Design review of a minibinder against Chloroflexota MutT

The site on this target, DNA mismatch repair protein MutT from Chloroflexota, is chemically mixed: a tryptophan and several aliphatic side chains lie beside loops rich in charged and polar groups. A binder has to cover the greasy parts while leaving the polar groups with partners or access to water.

Target sequence: MSEKKYTKRHFTATGFLVNDVCVLLHWHEKVKAWLPLGGHIEENEDPVTAVLREIREESGIVANVFDSGSNFEFDNPLQITPPFTILIEDINDPIEGYHQHIDMIYICILDKSHNEKSEILPTGCLWVDIDSLRKKKPFLTPDGQLISPPDDVAIIASHAIKVVNGY

Starting design, a 69-residue minibinder: GFVAKLSDGSTFEVKNDNVSDVEVLYLKNGYALLFFYDEDGNQLLSAKVRAKNLTDEVIDEIREEIKAR

Modelled complex:
Amino acid sequence: MSEKKYTKRHFTATGFLVNDVCVLLHWHEKVKAWLPLGGHIEENEDPVTAVLREIREESGIVANVFDSGSNFEFDNPLQITPPFTILIEDINDPIEGYHQHIDMIYICILDKSHNEKSEILPTGCLWVDIDSLRKKKPFLTPDGQLISPPDDVAIIASHAIKVVNGY
Amino acid sequence: GFVAKLSDGSTFEVKNDNVSDVEVLYLKNGYALLFFYDEDGNQLLSAKVRAKNLTDEVIDEIREEIKAR
């Protein structure tokens, strides 16, 4: 078997956390973009665990994945919620250089049992409403620039809001 | 910044000295969002609260804290 030259790829999990008509975005300092929450899937971690961990770490919010799927009733193998979709994303990291993420995309919602208390989001995290996504409204970055979410983020975020609300 | 106090006695800190306005969005799911803005109308921070804890008196007190700066 011949060896092939491959682009370096990492597995990631990303969550579009929906709250009614809003989605949670954060300013990603390295990518310089408003993105949904997410990160690398760690060793021995499934993508559901990864996305919920990243949301908690980056926002403080306890979330669940939105499950719209068919379920098989096995004792073994155990089924987990599949991603809503999977994207291959180009990443230009100033330290690691060019690589790609195989990004497992989840739609997420608030965990009702854990979100009774009021929460202010950390700097760089914002609730963004569906009208702002549609209008491509720019948001003030922590370093003082007005930047709109990327088009793919806005499209998927708008879709996630609609799916959660049954449209 | 300042500390906002809700009607249930809970608090959160608004850690930004450029806040000059606040808007409220009531959601269908029993939450409300508070959007904090600078003088130019740019969103600085967001907070999620239980709508039942965000009385008119609470909103007035938050607006007074912003005005006192």
């Amino acid at each position: 078997m011949s060896e092939k030259k491959y682009t370096k790829r990492h597995f990631t999990a990303t969550g579009f956390l929906v709250n009614d008509v809003c989605v949670l975005l954060h300013w990603h300092e390295k990518v310089k973009a408003w993105l949904p929450l997410g990160g690398h899937i760690e060793e021995n971690e499934d993508p559901v665990t990864a996305v919920l961990r990243e949301i908690r770490e980056e926002s403080g919010i306890v979330a669940n994945v939105f499950d719209s799927g068919s379920n098989f009733e096995f004792d073994n193998p155990l089924q987990i919620t599949p991603p809503f979709t999977i994207l291959i994303e180009d990443i230009n990291d100033p330290i690691e250089g060019y690589h790609q993420h195989i990004d497992m995309i989840y739609i997420c919602i608030l965990d009702k049992s854990h979100n009774e208390k009021s929460e202010i989001l950390p700097t760089g995290c914002l609730w963004v409403d569906i009208d702002s996504l549609r209008k491509k409204k720019p948001f003030l970055t922590p370093d003082g620039q007005l930047i709109s979410p990327p088009d793919d983020v806005a499209i998927i975020a708008s879709h996630a809001i609609k799916v959660v609300n049954g449209y | 910044g300042f500390v906002a106090k809700l009607s249930d006695g809970s608090t959160f800190e608004v850690k930004n000295d450029n806040v000059s306005d606040v808007e409220v969005l009531y959601l269908k799911n029993g939450y409300a969002l508070l959007f904090f803005y600078d003088e130019d109308g740019n969103q600085l921070l967001s907070a999620k609260v239980r709508a039942k804890n965000l009385t008119d008196e609470v909103i007035d007190e938050i607006r007074e804290e912003i005005k006192a700066r």

All structures and effects on binding described here are computed by a model, with none measured. Each candidate mutates the binder and is compared with the parent sequence, the best design up to that point.

Candidate 1. S46V makes the binder much less likely to bind, by the model. In the parent sequence, S46 on strand 5 pairs its backbone with target L121, packs against target W127 and hydrogen-bonds to that tryptophan's backbone. The variant has no reliable predicted placement, so the cause is uncertain, but valine both removes the hydroxyl and adds bulk.

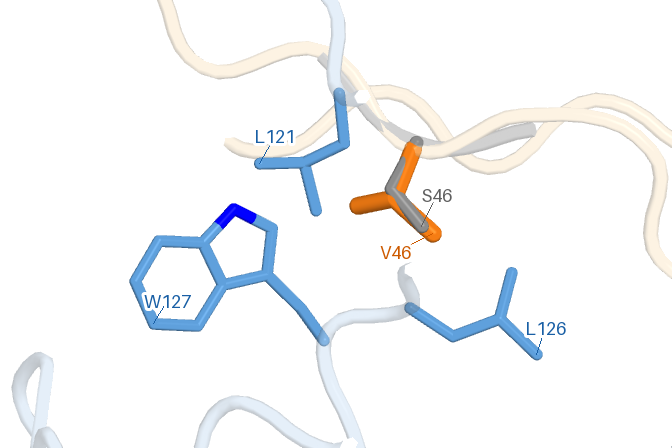
S46V laid onto the parent's pose near target L121, L126 and W127, with the old side chain gray, the new one orange and target residues blue. Throughout, dashed lines are the polar contacts of just the one model drawn; the text follows the consensus of the predictions, so the two can differ.

Candidate 2. With L27F, the modelled likelihood of binding falls sharply. The binder's loop leucine rests against target N19 and D20, whereas the phenylalanine variant cannot be docked with confidence. A rigid ring may fit this polar turn poorly.

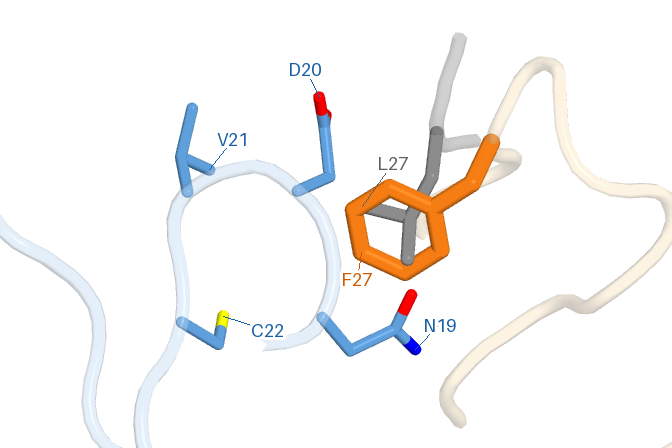
L27F beside target N19, D20, V21 and C22.

Candidate 3. R50V is more likely to bind, by the model. The arginine on strand 5 forms a salt bridge with target E116. Valine gives that up but still touches E116, adds packing against target K117 and makes a backbone hydrogen bond to target S118. A β-branched residue may steady the strand against this loop, outweighing an exposed ion pair. R50V is carried forward.

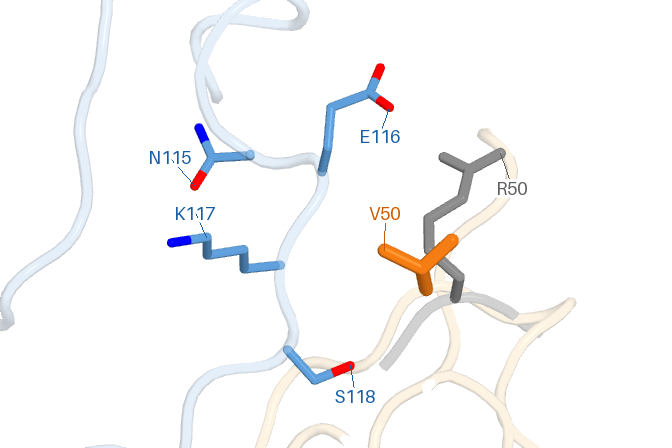
R50V with target N115, E116, K117 and S118.

Candidate 4. K48Q leaves the predicted chance of binding about where it was. The strand 5 lysine lies against target L110 and N115 and hydrogen-bonds to the backbone of target K117. Glutamine trades these contacts for a hydrogen bond to target N19, preserving the backbone pairing with target E119. One polar arrangement apparently substitutes for another, and K48 stays.

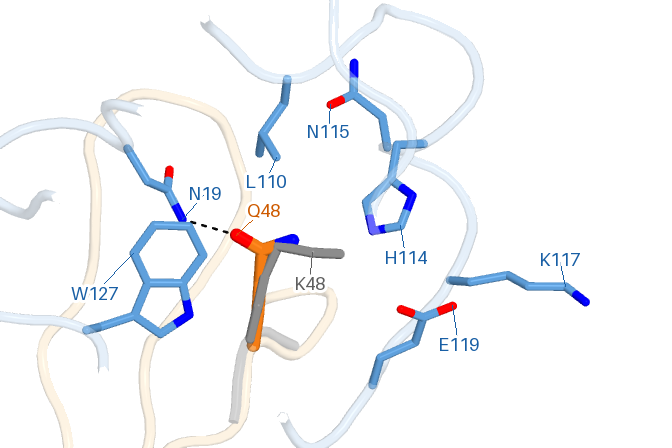
K48Q among target N19, L110, N115, K117 and E119.

Candidate 5. The model rates F35I less likely to bind. On strand 4, phenylalanine packs against target W127, which isoleucine only grazes. Contacts shift elsewhere too, including loss of the hydrogen bond from binder N29 to target N19. The broad aromatic face probably covers the indole better than a shorter, branched chain can.

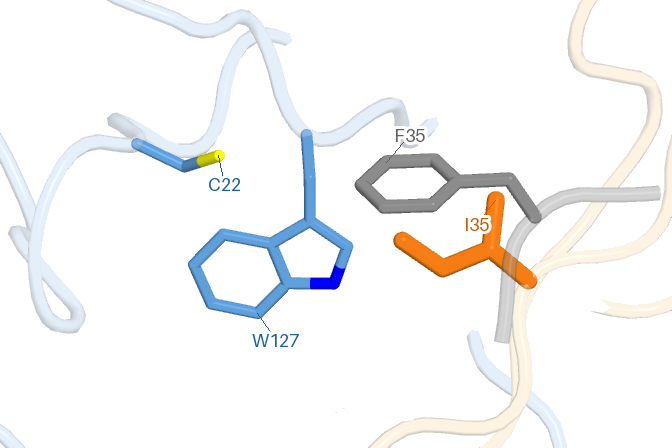
F35I near target C22 and W127.

Candidate 6. L45F is far less likely to bind, by the model. Both leucine and phenylalanine at this strand 5 position contact target I120. However, binder S46 loses its packing on target W127, and binder L27 loses target N19. The larger ring may nudge the binder out of its seat.

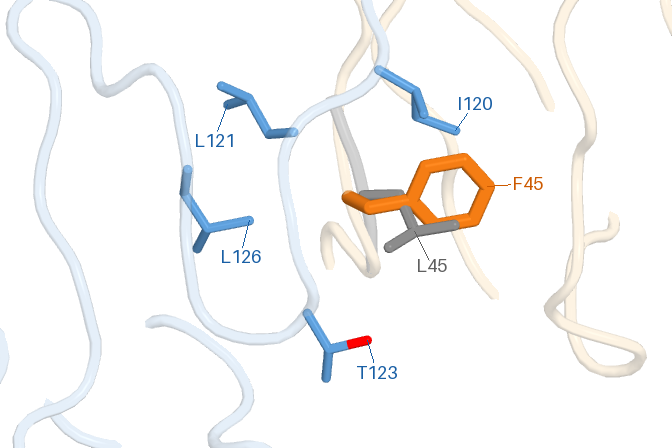
L45F with target I120, L121, T123 and L126.

Candidate 7. L45A raises the modelled likelihood of binding. Leucine's packing on target I120 gives way to faint contact with I120 and target L126, and binder V50 loses touch with target K117. These contacts do not explain the gain, although the order of alanine, leucine and phenylalanine suggests that bulk here gets in the way. L45A joins R50V in the parent sequence.

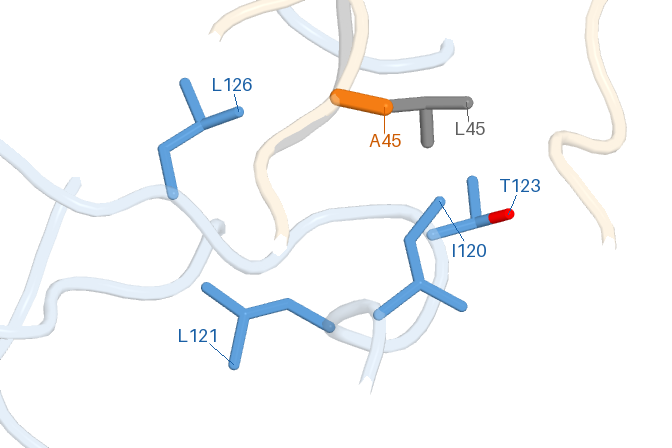
L45A with target I120, L121, T123 and L126.

Candidate 8. L33V is much more likely to bind, according to the model. The strand 4 leucine touches target C22 and W127, while valine keeps only W127. New contacts appear elsewhere: binder K48 reaches target W127, binder Q43 meets target F139, and binder L6 meets target S118. The shorter side chain plausibly lets the sheet settle more closely around the tryptophan. L33V is kept as well.

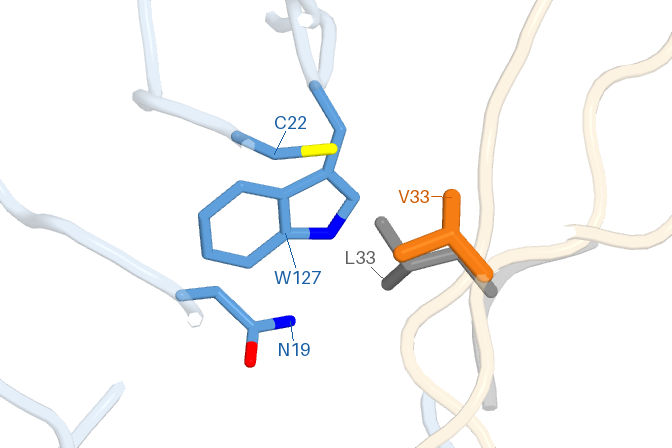
L33V near target N19, C22 and W127.

Candidate 9. For L27H, the model finds binding much less likely. Histidine touches target N19 and D20 just as leucine does, so the contacts leave the drop unexplained. Since a polar ring and a nonpolar ring both fare badly in this binder loop, shape may matter more than polarity.

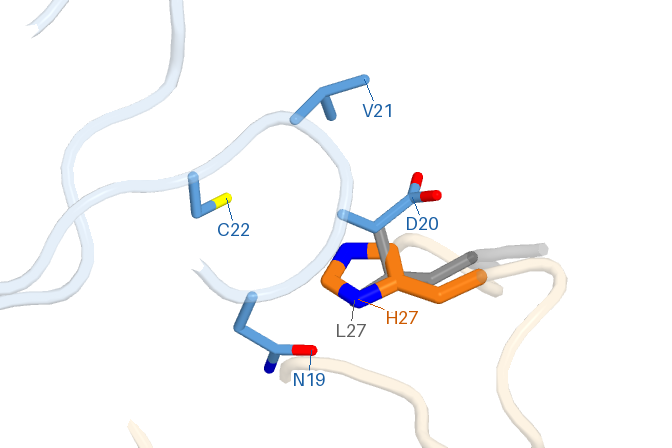
L27H beside target N19, D20, V21 and C22.

Candidate 10. V33A lowers the predicted likelihood of binding. Alanine still touches target W127, but binder K48 no longer does, and binder V14 loses target I120 as other contacts form nearby. Valine seems to be the best size tried, with leucine crowding the space and alanine underfilling it.

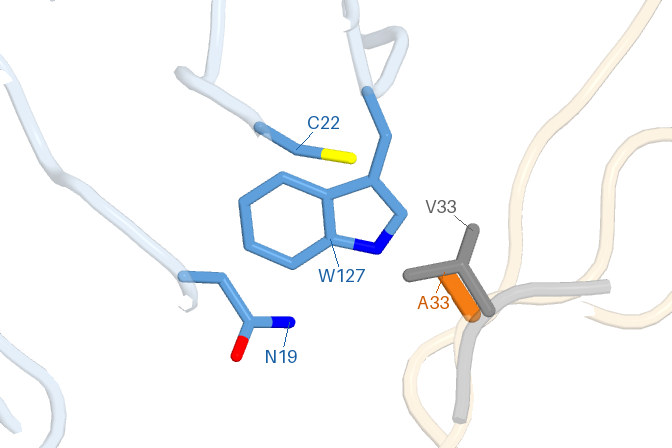
V33A near target N19, C22 and W127.

Candidate 11. By the model, K48M is less likely to bind. Methionine retains lysine's packing on target L110 and W127 and its backbone pairing with target E119. It loses the contact with target N115 and the hydrogen bond to the backbone of target K117. Because glutamine is tolerated in an earlier parent sequence, the position probably benefits from a hydrogen-bonding tip, charged or not.

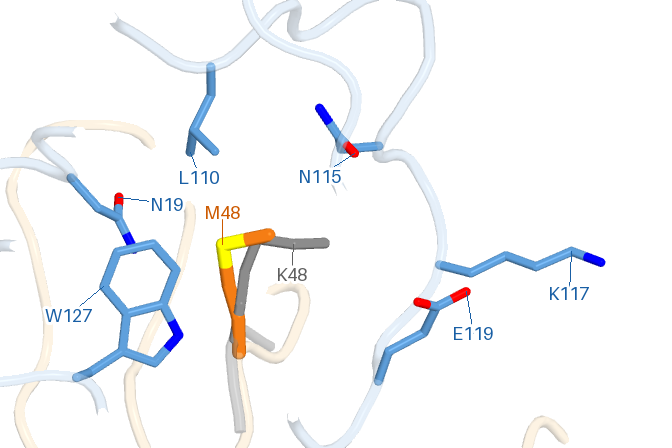
K48M among target L110, N115, K117, E119 and W127.

Candidate 12. Binding becomes less likely in the model with V50L. Leucine keeps the contact with target E116 but loses valine's packing on target K117 and its backbone hydrogen bond to target S118. Arginine lacks those same contacts, which suggests that valine's advantage comes from its compact, β-branched shape more than from hydrophobicity alone.

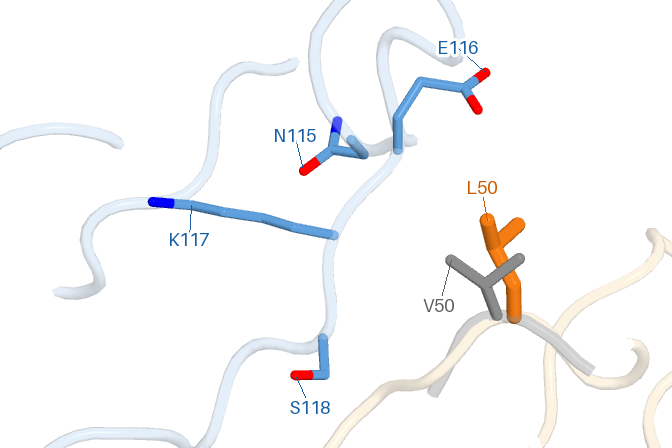
V50L with target N115, E116, K117 and S118.

Candidate 13. D17K is about as likely to bind as the parent sequence, by the model. Neither residue in this binder loop makes lasting contact with the target, which is probably why reversing the charge matters so little. D17 is retained.

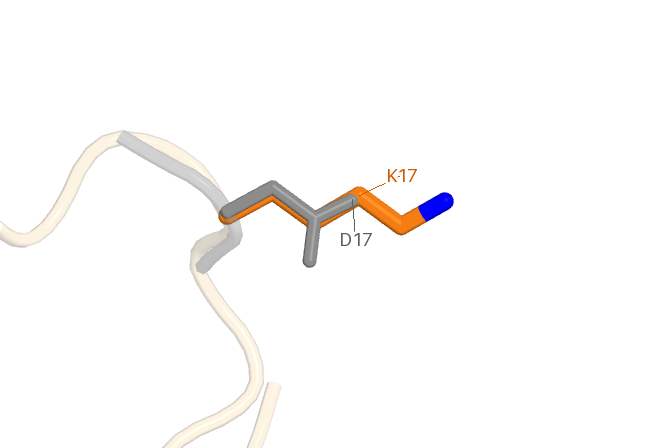
D17K, with no target residue close enough to be drawn.

Candidate 14. S46A leaves the binder far less likely to bind in the model. Serine's contacts with target L121 and W127 give way to a complex with no dependable geometry. Alanine adds no bulk, so crowding cannot account for both substitutions tried here. Their shared loss is the hydroxyl, and its hydrogen bond to the W127 backbone is the likely anchor.

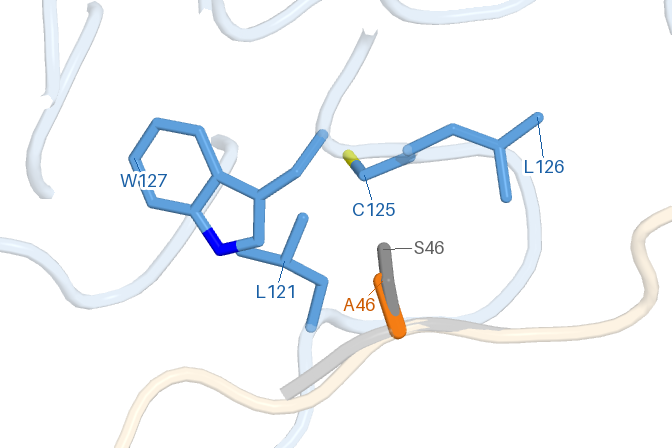
S46A laid onto the parent's pose near target L121, C125, L126 and W127.

Candidate 15. Y37F makes no real difference to the modelled chance of binding. Either ring on strand 4 only brushes target K137, so the tyrosine hydroxyl appears to contribute little. The parent sequence keeps Y37.

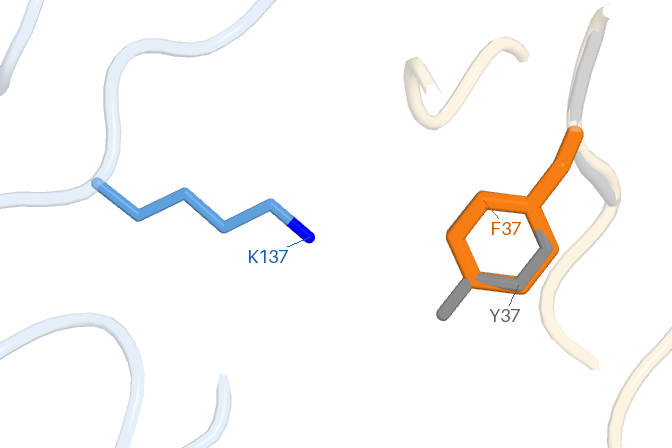
Y37F beside target K137.

Candidate 16. The L44K variant is less likely to bind, by the model. Leucine on strand 5 lightly touches target L126 and L140, while lysine packs more definitely against L140 alone. The added contact brings no benefit, perhaps because it places a charge beside a hydrophobic patch.

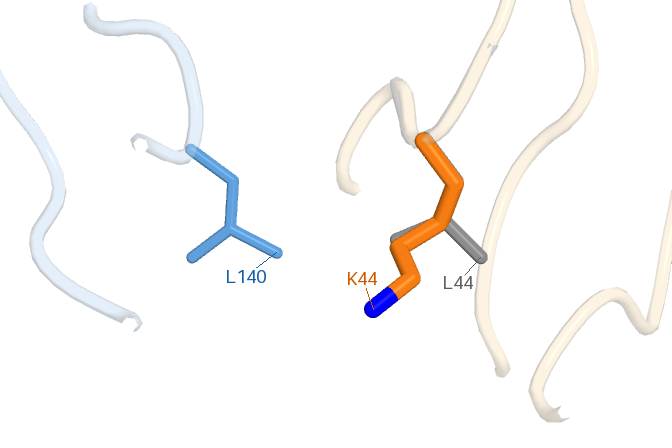
L44K beside target L140.

Candidate 17. With Y31S, the predicted likelihood of binding is essentially unchanged. The strand 4 tyrosine packs against target L110, K112 and N115 and hydrogen-bonds to the N115 backbone, whereas serine merely skims target N19. Other contacts rearrange, and some of them may compensate: binder K48 bonds to the backbone of target H114, and binder K52 forms a salt bridge with target E116. Y31 stays.

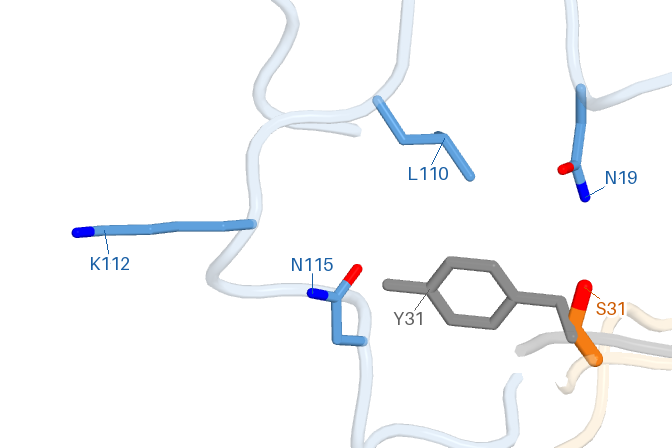
Y31S with target N19, L110, K112 and N115.

The best design overall is candidate 8, which carries R50V, L45A and L33V. By the model, it is much more likely to bind than the starting design, and its interface is predicted with confidence.

Final sequence: GFVAKLSDGSTFEVKNDNVSDVEVLYLKNGYAVLFFYDEDGNQLASAKVVAKNLTDEVIDEIREEIKAR

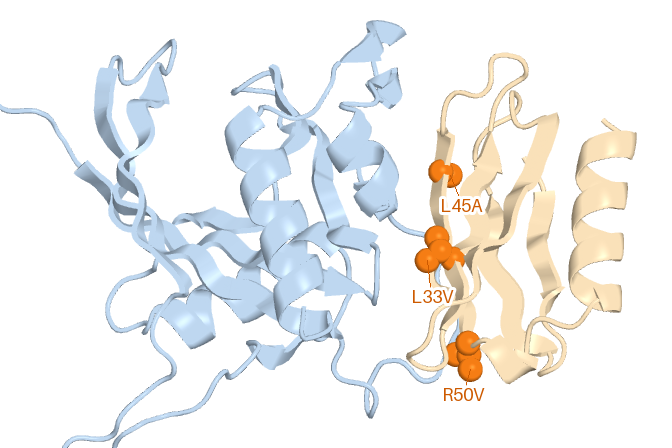
The whole final complex, with the target pale blue, the binder pale orange and side chains that differ from the start as orange spheres.

The predictions favor a binder that runs strand 5 along the target's loop, with backbone hydrogen bonds from binder positions 50, 48 and 46 to target S118, E119 and L121. Around target W127, they favor serine at 46 to bond with its backbone, an aromatic face at 35 and a compact valine at 33. Elsewhere on the binder, the preferences are valine at 50, a small residue at 45, a long side chain with a polar tip at 48, and leucine at 27 against target N19 and D20. Binder positions 17, 31 and 37 tolerate the changes tried, even though Y31 sits in the interface.

The changes to avoid, by the model, are removing the hydroxyl at 46, placing rings at 27 or 45, trimming 33 to alanine, replacing the ring at 35 with isoleucine, and putting lysine at 44, methionine at 48 or leucine at 50. Overall, the predictions favor side chains sized to fit, with hydrogen bonds to the target's backbone preserved, over added bulk.